Q: One lysine on the target, the Salmonella chitobiose regulator ChbR, meets a phenylalanine, a leucine and an aspartate of the starting nanobody.

The target is: MTFYIINRLRHYREEQVYDDIPQWLKATVEIMHDKTQFGEHALENMVRLSAKSQEYLTRATRRYYSKTPMQIINEIRINFAKKQLEMTNYSVTDIAYEAGYSSPSLFIKTFKKMTSFTPNSYRKRLTEINE

The nanobody, numbered sequentially rather than by an antibody scheme, is: QVQLQESGGGLEQPGGSLRLSCATSGVPIFFLIVGWYRQAPGKQRELVATFGSEDNINYADFVEGRFTISRDNAKNTVYLQMNGLRPEDTAVYYCHAKDNLFVLIPSESYWGQGTQVTVSS

This is the structural model for those sequences.
């Protein structure tokens, strides 16, 4: 019962926080889902799109999303990569570069940190689930 | 693509039991909030139970301890054990899933086709 109420409030707070978020910040985060923006130079792109200083952007993302700009960027990149692993047979190396990472090693470490799978083990798990 | 397939519905007598299953493909189930909803004829679809992130389980008040939701990560399946069935539990039961890996990513909702539960009066 307590967990039900806490989860309902968490969901409601997230929806309420989204409604309270300044329009410039909502718009910035929405545009960052574009591959041309989350790819190379993603942090510079996000700062430019926000029309704010990096410091101001960082305070705003922490206040409204409880995340830094790079944490938001990594979530977008890793979600893109996860979808690529699900829908294509592209190599892990190609997916890393397409997601905007400068090296496959950095991508693999970040993917594992955020999803608990390496990219290869993720595909293996998908094969097992889809059998 | 996430796909959901419900099974386990059927006809029961009052006081009986049914176990609903929601087999999930396309994404490991621990990334998802998976829930059961029901819709009786002429009524709005209503939440029954959810198995959410961090293993948080929630039930609607009308469940009154009669139903238990559980998850089997190895089988990528969520279950709803329904005990003490009543005629008012008669409805189509739907599995619903929402990707909860990253809160900021616009979440897609996925619905199964539904399974009929009928409790005779």
């Amino acid at each position: 019962m307590t967990f039900y109420i806490i989860n309902r409030l968490r969901h409601y707070r997230e929806e309420q926080v989204y409604d309270d978020i300044p329009q410039w910040l909502k718009a910035t985060v929405e545009i960052m889902h574009d591959k041309t923006q989350f790819g190379e130079h993603a942090l510079e792109n996000m700062v430019r799109l926000s029309a704010k200083s990096q410091e101001y952007l960082t305070r705003a993302t922490r206040r409204y999303y409880s995340k830094t700009p790079m944490q938001i960027i990594n979530e977008i990149r890793i979600n893109f990569a996860k979808k690529q692993l699900e829908m294509t047979n592209y190599s892990v190396t190609d997916i890393a570069y397409e997601a905007g990472y400068s090296s496959p090693s950095l991508f693999i470490k970040t993917f594992k940190k955020m999803t608990s799978f390496t990219p290869n083990s993720y595909r293996k798990r998908l094969t097992e689930i889809n059998e | 693509q996430v796909q959901l397939q419900e099974s386990g519905g059927g006809l029961e007598q009052p006081g009986g039991s049914l176990r609903l299953s929601c087999a999930t493909s396309g994404v490991p189930i621990f990334f998802l909030i998976v829930g059961w909803y029901r819709q009786a004829p002429g009524k709005q679809r209503e939440l029954v139970a959810t198995f959410g992130s961090e293993d948080n389980i929630n039930y609607a008040d009308f469940v009154e301890g009669r139903f238990t939701i559980s998850r089997d990560n190895a089988k990528n399946t969520v279950y709803l054990q329904m005990n003490g069935l009543r005629p008012e539990d008669t409805a189509v039961y739907y599995c619903h899933a929402k990707d909860n890996l990253f809160v900021l990513i616009p979440s897609e909702s996925y619905w199964g086709q539904g399974t009929q539960v009928t409790v005779s009066s």

How are its mutations judged?

A: Each variant is compared with the parent sequence, the best so far. Structures and outcomes alike come from computer prediction, not measurement.

Q: In the nanobody's CDR3 loop, Val103 has no steady contact, while Leu104 rests against target Tyr65, Lys67 and Ile72. Is valine 103 to proline, with leucine 104 to isoleucine, predicted to bind better?

A: Yes, far better, and this becomes the parent sequence. The pose shifts, Ile104 keeps Tyr65 and Ile72, and Pro103 has no steady partner. Proline may stiffen the loop, but this variant cannot separate the mutations.

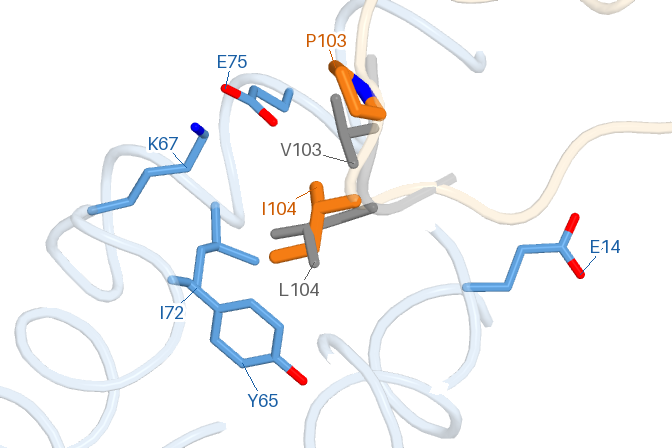
Valine 103 to proline and leucine 104 to isoleucine, old side chains gray and new orange, with target Tyr65, Lys67 and Ile72 in blue. Here and below, any dashes link polar atoms that lie close in one sampled model; the text counts only contacts that most of the models share.

Q: Nearby, Asp99 forms a salt bridge with target Lys82. Does aspartate 99 to arginine hold the target more firmly?

A: No, far less firmly in the prediction, with no reliable pose. Arginine probably turns attraction to the lysine into repulsion.

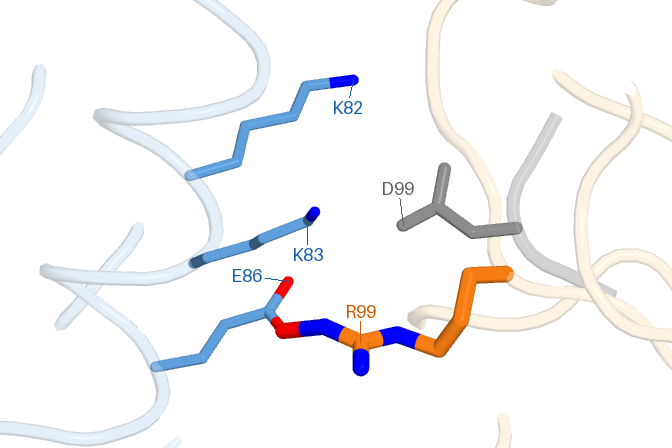
Aspartate 99 to arginine, with target Lys82, Lys83 and Glu86.

Q: CDR1's Phe31 touches target Lys82, Thr115, Phe117 and Tyr122; CDR3's Ile105 touches target His33, Ile76 and Asn79. True or false: phenylalanine 31 to aspartate, with isoleucine 105 to lysine, weakens binding.

A: True, predicted binding is far weaker, and the placement is uncertain. Both mutations put charges where nonpolar side chains pack, so either could be responsible.

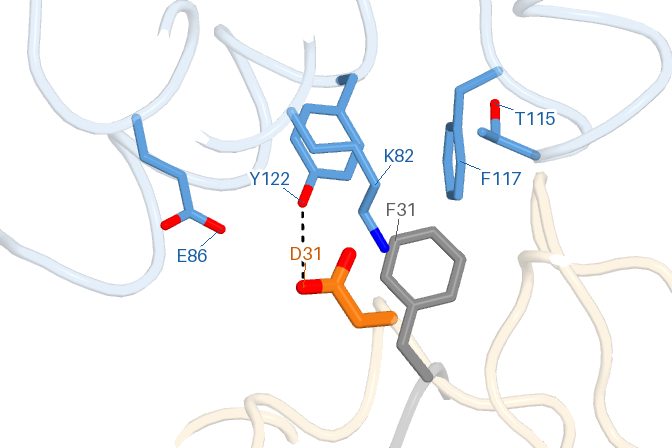
Phenylalanine 31 to aspartate, with target Lys82, Phe117 and Tyr122.

Q: CDR3's Phe102 lies against target Glu75, Ile78, Asn79 and Met114. What's the likely effect of phenylalanine 102 to lysine?

A: A large predicted loss, without a dependable pose. A flexible, charged chain probably cannot replace a broad ring on this helical surface.

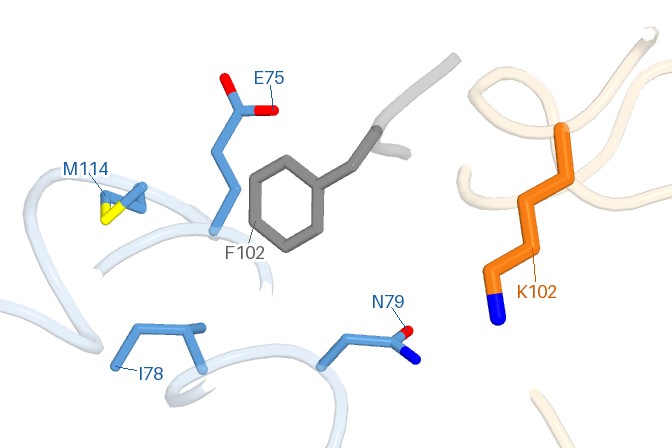
Phenylalanine 102 to lysine, laid onto the parent's pose, with target Ile78 and Met114.

Q: CDR1's Val27 only grazes target Lys82, Glu86, Tyr122, Leu126 and Ile129. Is valine 27 to threonine predicted to bind better?

A: Yes, and it is carried forward. The pose shifts, and Thr27 hydrogen-bonds to Lys82, Glu86 and Tyr122. Exchanging a methyl for a hydroxyl seems to satisfy these polar neighbours without adding bulk.

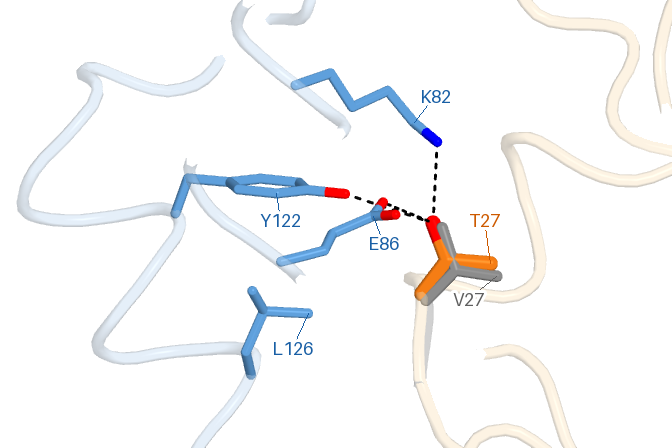
Valine 27 to threonine, with target Lys82, Glu86 and Tyr122.

Q: Phe102 covers the patch around target Ile78, and Ile104 meets target Tyr65 and Ile72. Does phenylalanine 102 to aspartate, with isoleucine 104 to leucine, give a firmer hold?

A: No, the modelled hold is far weaker, and no clear pose emerges. Aspartate loses the ring and may repel target Glu75, though its effect is not isolated.

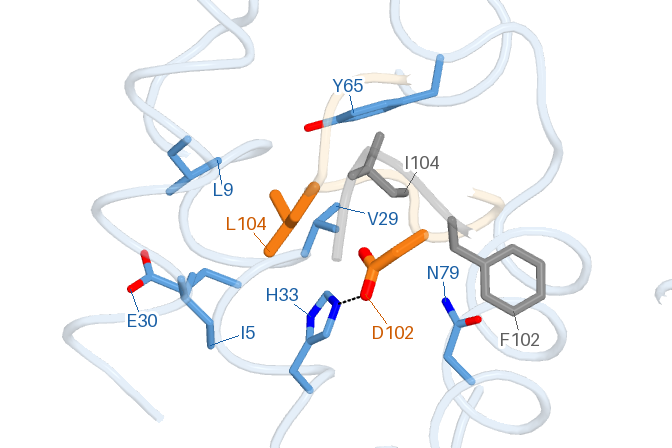
Phenylalanine 102 to aspartate and isoleucine 104 to leucine, with target His33, Tyr65 and Asn79.

Q: Leu101 leans on target Lys82, beside Phe102's patch. True or false: leucine 101 to serine, with phenylalanine 102 to leucine, binds less tightly.

A: True, far less tightly by prediction, with no trustworthy placement. Both side chains shrink, probably removing too much nonpolar surface.

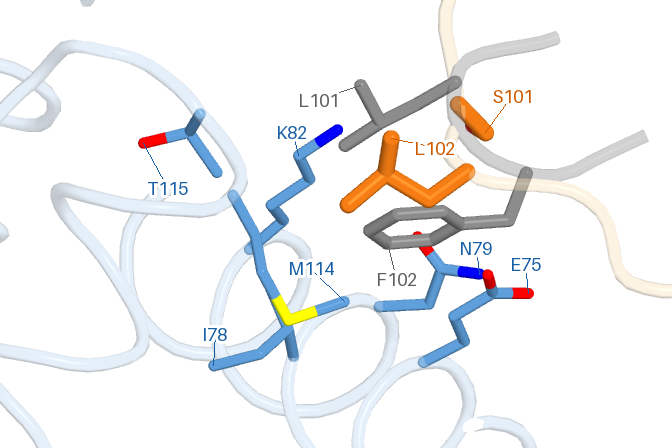
Leucine 101 to serine and phenylalanine 102 to leucine, with target Ile78, Lys82 and Met114.

Q: Thr27 bonds to target Lys82, Glu86 and Tyr122, while CDR3's Ser109 has no steady partner. What should threonine 27 to valine, with serine 109 to aspartate, do?

A: Predicted binding falls. The pose shifts, Val27 merely brushes the target, and Asp109 makes no lasting contact. Losing the hydroxyl is the likely cause, mirroring the earlier gain.

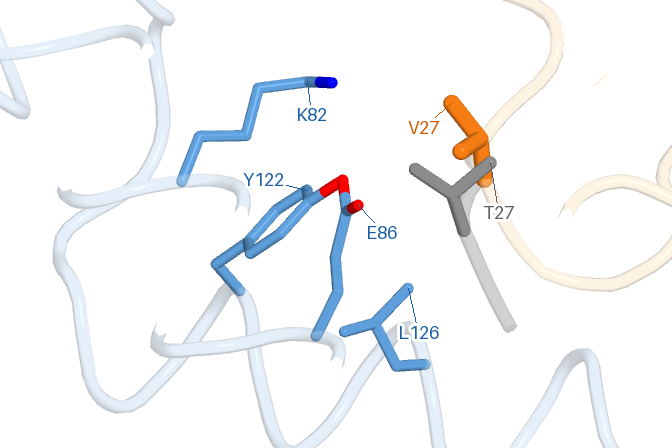
Threonine 27 to valine, with target Lys82, Glu86 and Tyr122.

Q: CDR1's Pro28 sits against target Phe117, Tyr122 and Ile129, and Phe102 against the Ile78 patch. Is proline 28 to phenylalanine, with phenylalanine 102 to leucine, the better binder?

A: No, it is predicted to be far worse, with an uncertain pose. A ring at 28 may crowd the site, or leucine may underfill the patch.

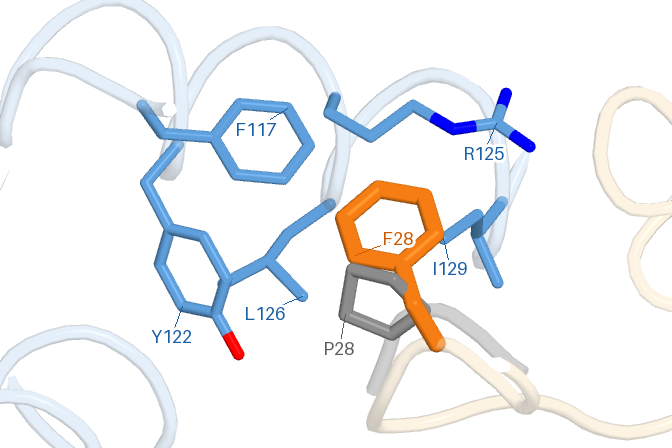
Proline 28 to phenylalanine, laid onto the parent's pose, with target Phe117, Tyr122 and Ile129.

Q: Ile105 now contacts target His33, Glu75, Ile76 and Asn79. I'm curious whether isoleucine 105 to alanine leaves the target more firmly bound.

A: No, less firmly, as modelled. Ala105 just skims His33 and Asn79. In the shifted pose, Ile104 reaches target Glu75 and binder Glu108 pairs with target Lys83, apparently without repaying the lost packing.

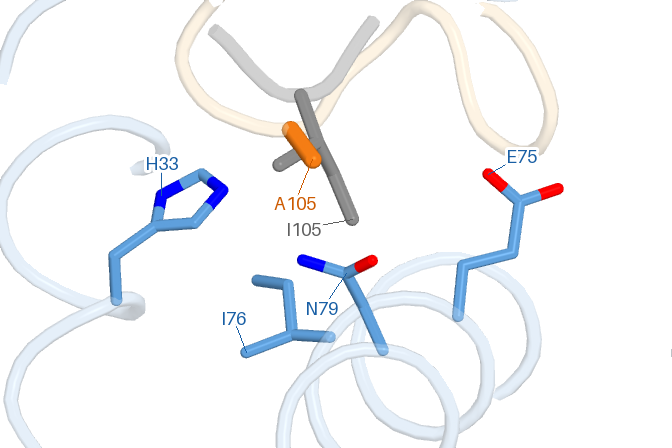
Isoleucine 105 to alanine, with target His33, Ile76 and Asn79.

Q: Ile104 touches target Tyr65 and Ile72. True or false: isoleucine 104 to leucine alone weakens binding.

A: False; predicted binding is roughly equal, and the parent sequence stays. The pose shifts, with Leu104 against target Tyr65 and Lys67. Either isomer seems adequate, which suggests that Pro103 drives the first variant's gain.

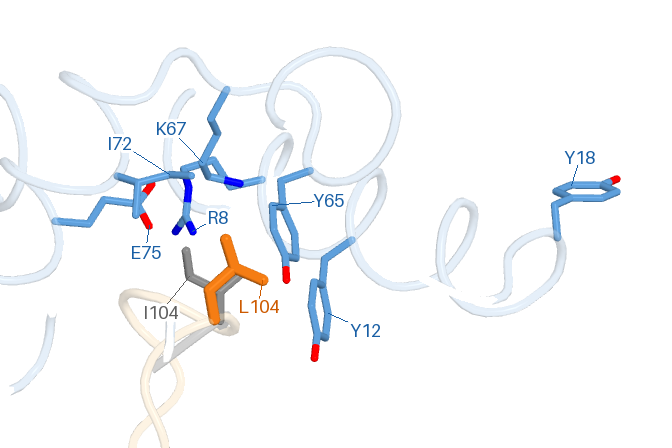
Isoleucine 104 to leucine, with target Tyr65, Lys67 and Ile72.

Q: Pro28 and Phe31 both contact target Phe117 and Tyr122. What's the likely effect of proline 28 to phenylalanine with phenylalanine 31 to leucine?

A: A large computed loss, with no credible pose. Moving the ring along CDR1 may spoil its fit against those aromatics, though either mutation could suffice.

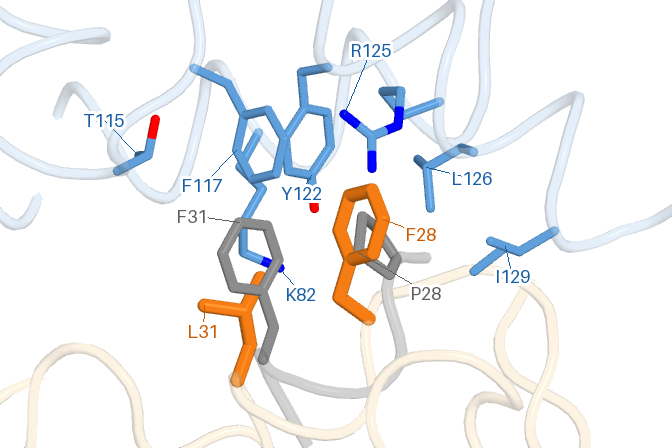
Proline 28 to phenylalanine and phenylalanine 31 to leucine, with target Phe117 and Tyr122.

Q: CDR1's Phe30 rests on target Phe117, while CDR3's Asn100 lacks a steady contact. Is phenylalanine 30 to methionine, with asparagine 100 to glycine, predicted to bind better?

A: Yes, and both join the parent sequence. Met30 only grazes Phe117, Pro28 stops packing against it, and Gly100 has no steady partner. These contacts do not explain the gain.

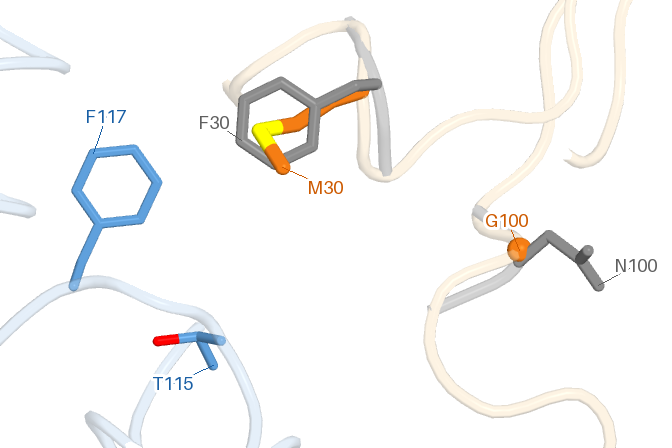
Phenylalanine 30 to methionine and asparagine 100 to glycine, with target Thr115 and Phe117.

Q: CDR1's Gly26 makes a backbone hydrogen bond to target Asn130, and CDR3's Pro106 meets target His33. Does glycine 26 to arginine, with proline 106 to aspartate, hold more firmly?

A: No, far less firmly by prediction. The pose shifts and Arg26 loses that bond. Binder Asp106 and Glu108 pair with target Lys83 in place of Asp99, while Ile104 leaves target Ile72. Replacing glycine or proline may reshape the loops at a cost the new salt bridges cannot cover.

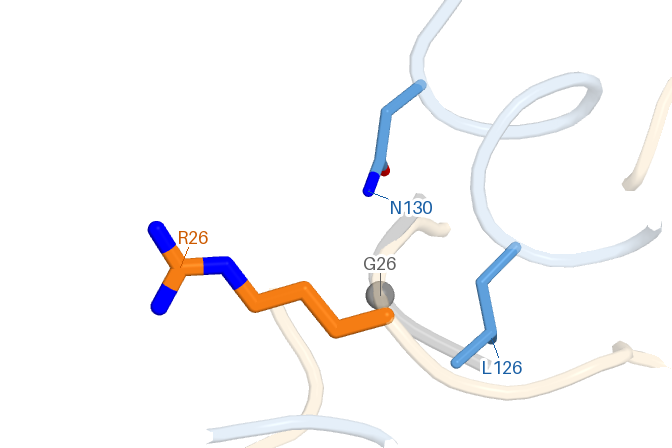
Glycine 26 to arginine, with target Leu126 and Asn130.

Q: Phe31 nestles among target Lys82, Thr115, Phe117 and Tyr122. True or false: phenylalanine 31 to proline binds less tightly.

A: True, with a large predicted loss and no settled pose. Proline removes the aromatic ring and may also distort the backbone.

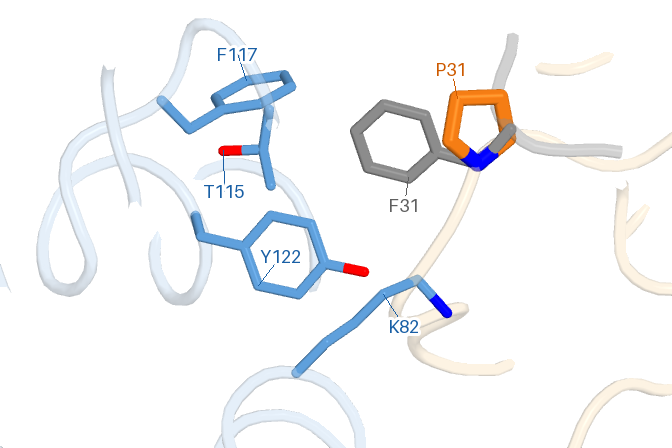
Phenylalanine 31 to proline, laid onto the parent's pose, with target Phe117 and Tyr122.

Q: Phe102 occupies the target's Ile78 patch, and CDR3's Tyr110 brushes target Lys83. What should phenylalanine 102 to methionine, with tyrosine 110 to aspartate, do?

A: Predicted binding drops sharply, leaving the placement unclear. Methionine may be a poor substitute for a flat ring, but Asp110 could contribute.

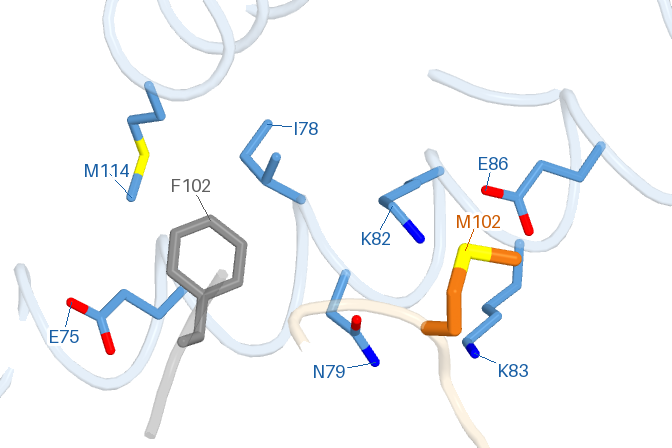
Phenylalanine 102 to methionine, with target Ile78, Asn79 and Met114.

Q: Gly26 bonds to target Asn130, and Phe31 lies against target Phe117 and Tyr122. Is glycine 26 to leucine, with phenylalanine 31 to glutamine, the better binder?

A: No, it is predicted to be far worse and cannot be placed reliably. Lost backbone freedom and lost aromatic packing are both plausible causes.

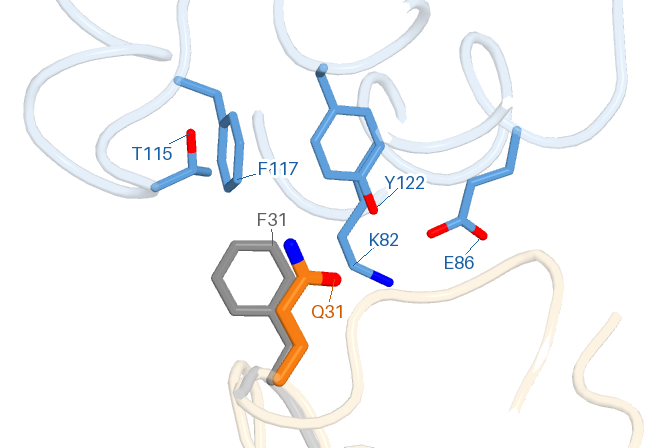
Phenylalanine 31 to glutamine, with target Lys82, Phe117 and Tyr122.

Q: Thr27 hydrogen-bonds to target Lys82, Glu86 and Tyr122. Does threonine 27 to arginine tighten the hold?

A: No, the computed hold is far weaker. Arg27 forms a salt bridge with Glu86 but brings positive charge close to Lys82. Binder Asp99 loses target Lys83, and Leu101 loses Lys82. Repulsion and bulk probably outweigh the new pairing.

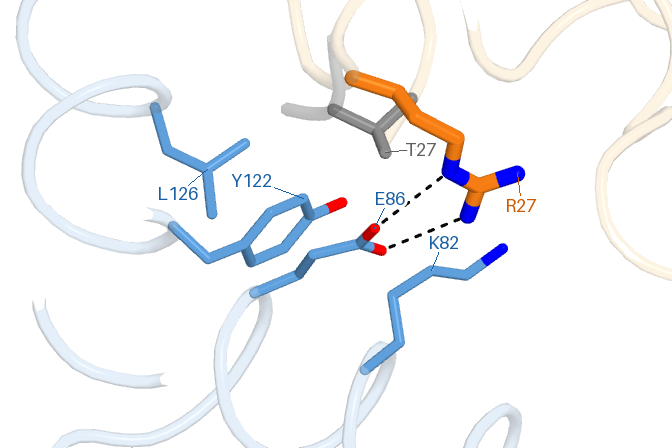
Threonine 27 to arginine, with target Lys82, Glu86 and Tyr122.

Q: Which design is best overall?

A: The one carrying Thr27, Met30, Gly100, Pro103 and Ile104, predicted to bind far better than the start, with a confidently modelled interface.

Its sequence is: QVQLQESGGGLEQPGGSLRLSCATSGTPIMFLIVGWYRQAPGKQRELVATFGSEDNINYADFVEGRFTISRDNAKNTVYLQMNGLRPEDTAVYYCHAKDGLFPIIPSESYWGQGTQVTVSS

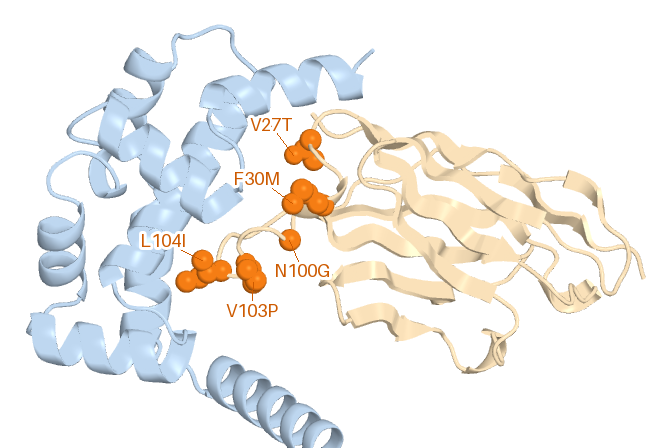
The final complex, target pale blue and binder pale orange, with side chains that differ from the start as orange spheres.

Q: What does this target want from a binder?

A: The predictions favor two aromatic anchors: Phe31 against target Phe117 and Tyr122, and Phe102 against target Ile78 and Met114. Around target Lys82, they favor a small hydroxyl side chain at binder position 27 and a negative charge at 99. Position 105 prefers nonpolar bulk, while 104 accepts isoleucine or leucine.

The best design also keeps Gly26, Pro28, Leu101 and Pro106 at the interface, though none is tested alone, along with untested framework contacts to target Arg125 and Ile129. The predictions argue against replacing either anchor, trimming Ile105 or placing arginine beside target Lys82, even when that adds a salt bridge.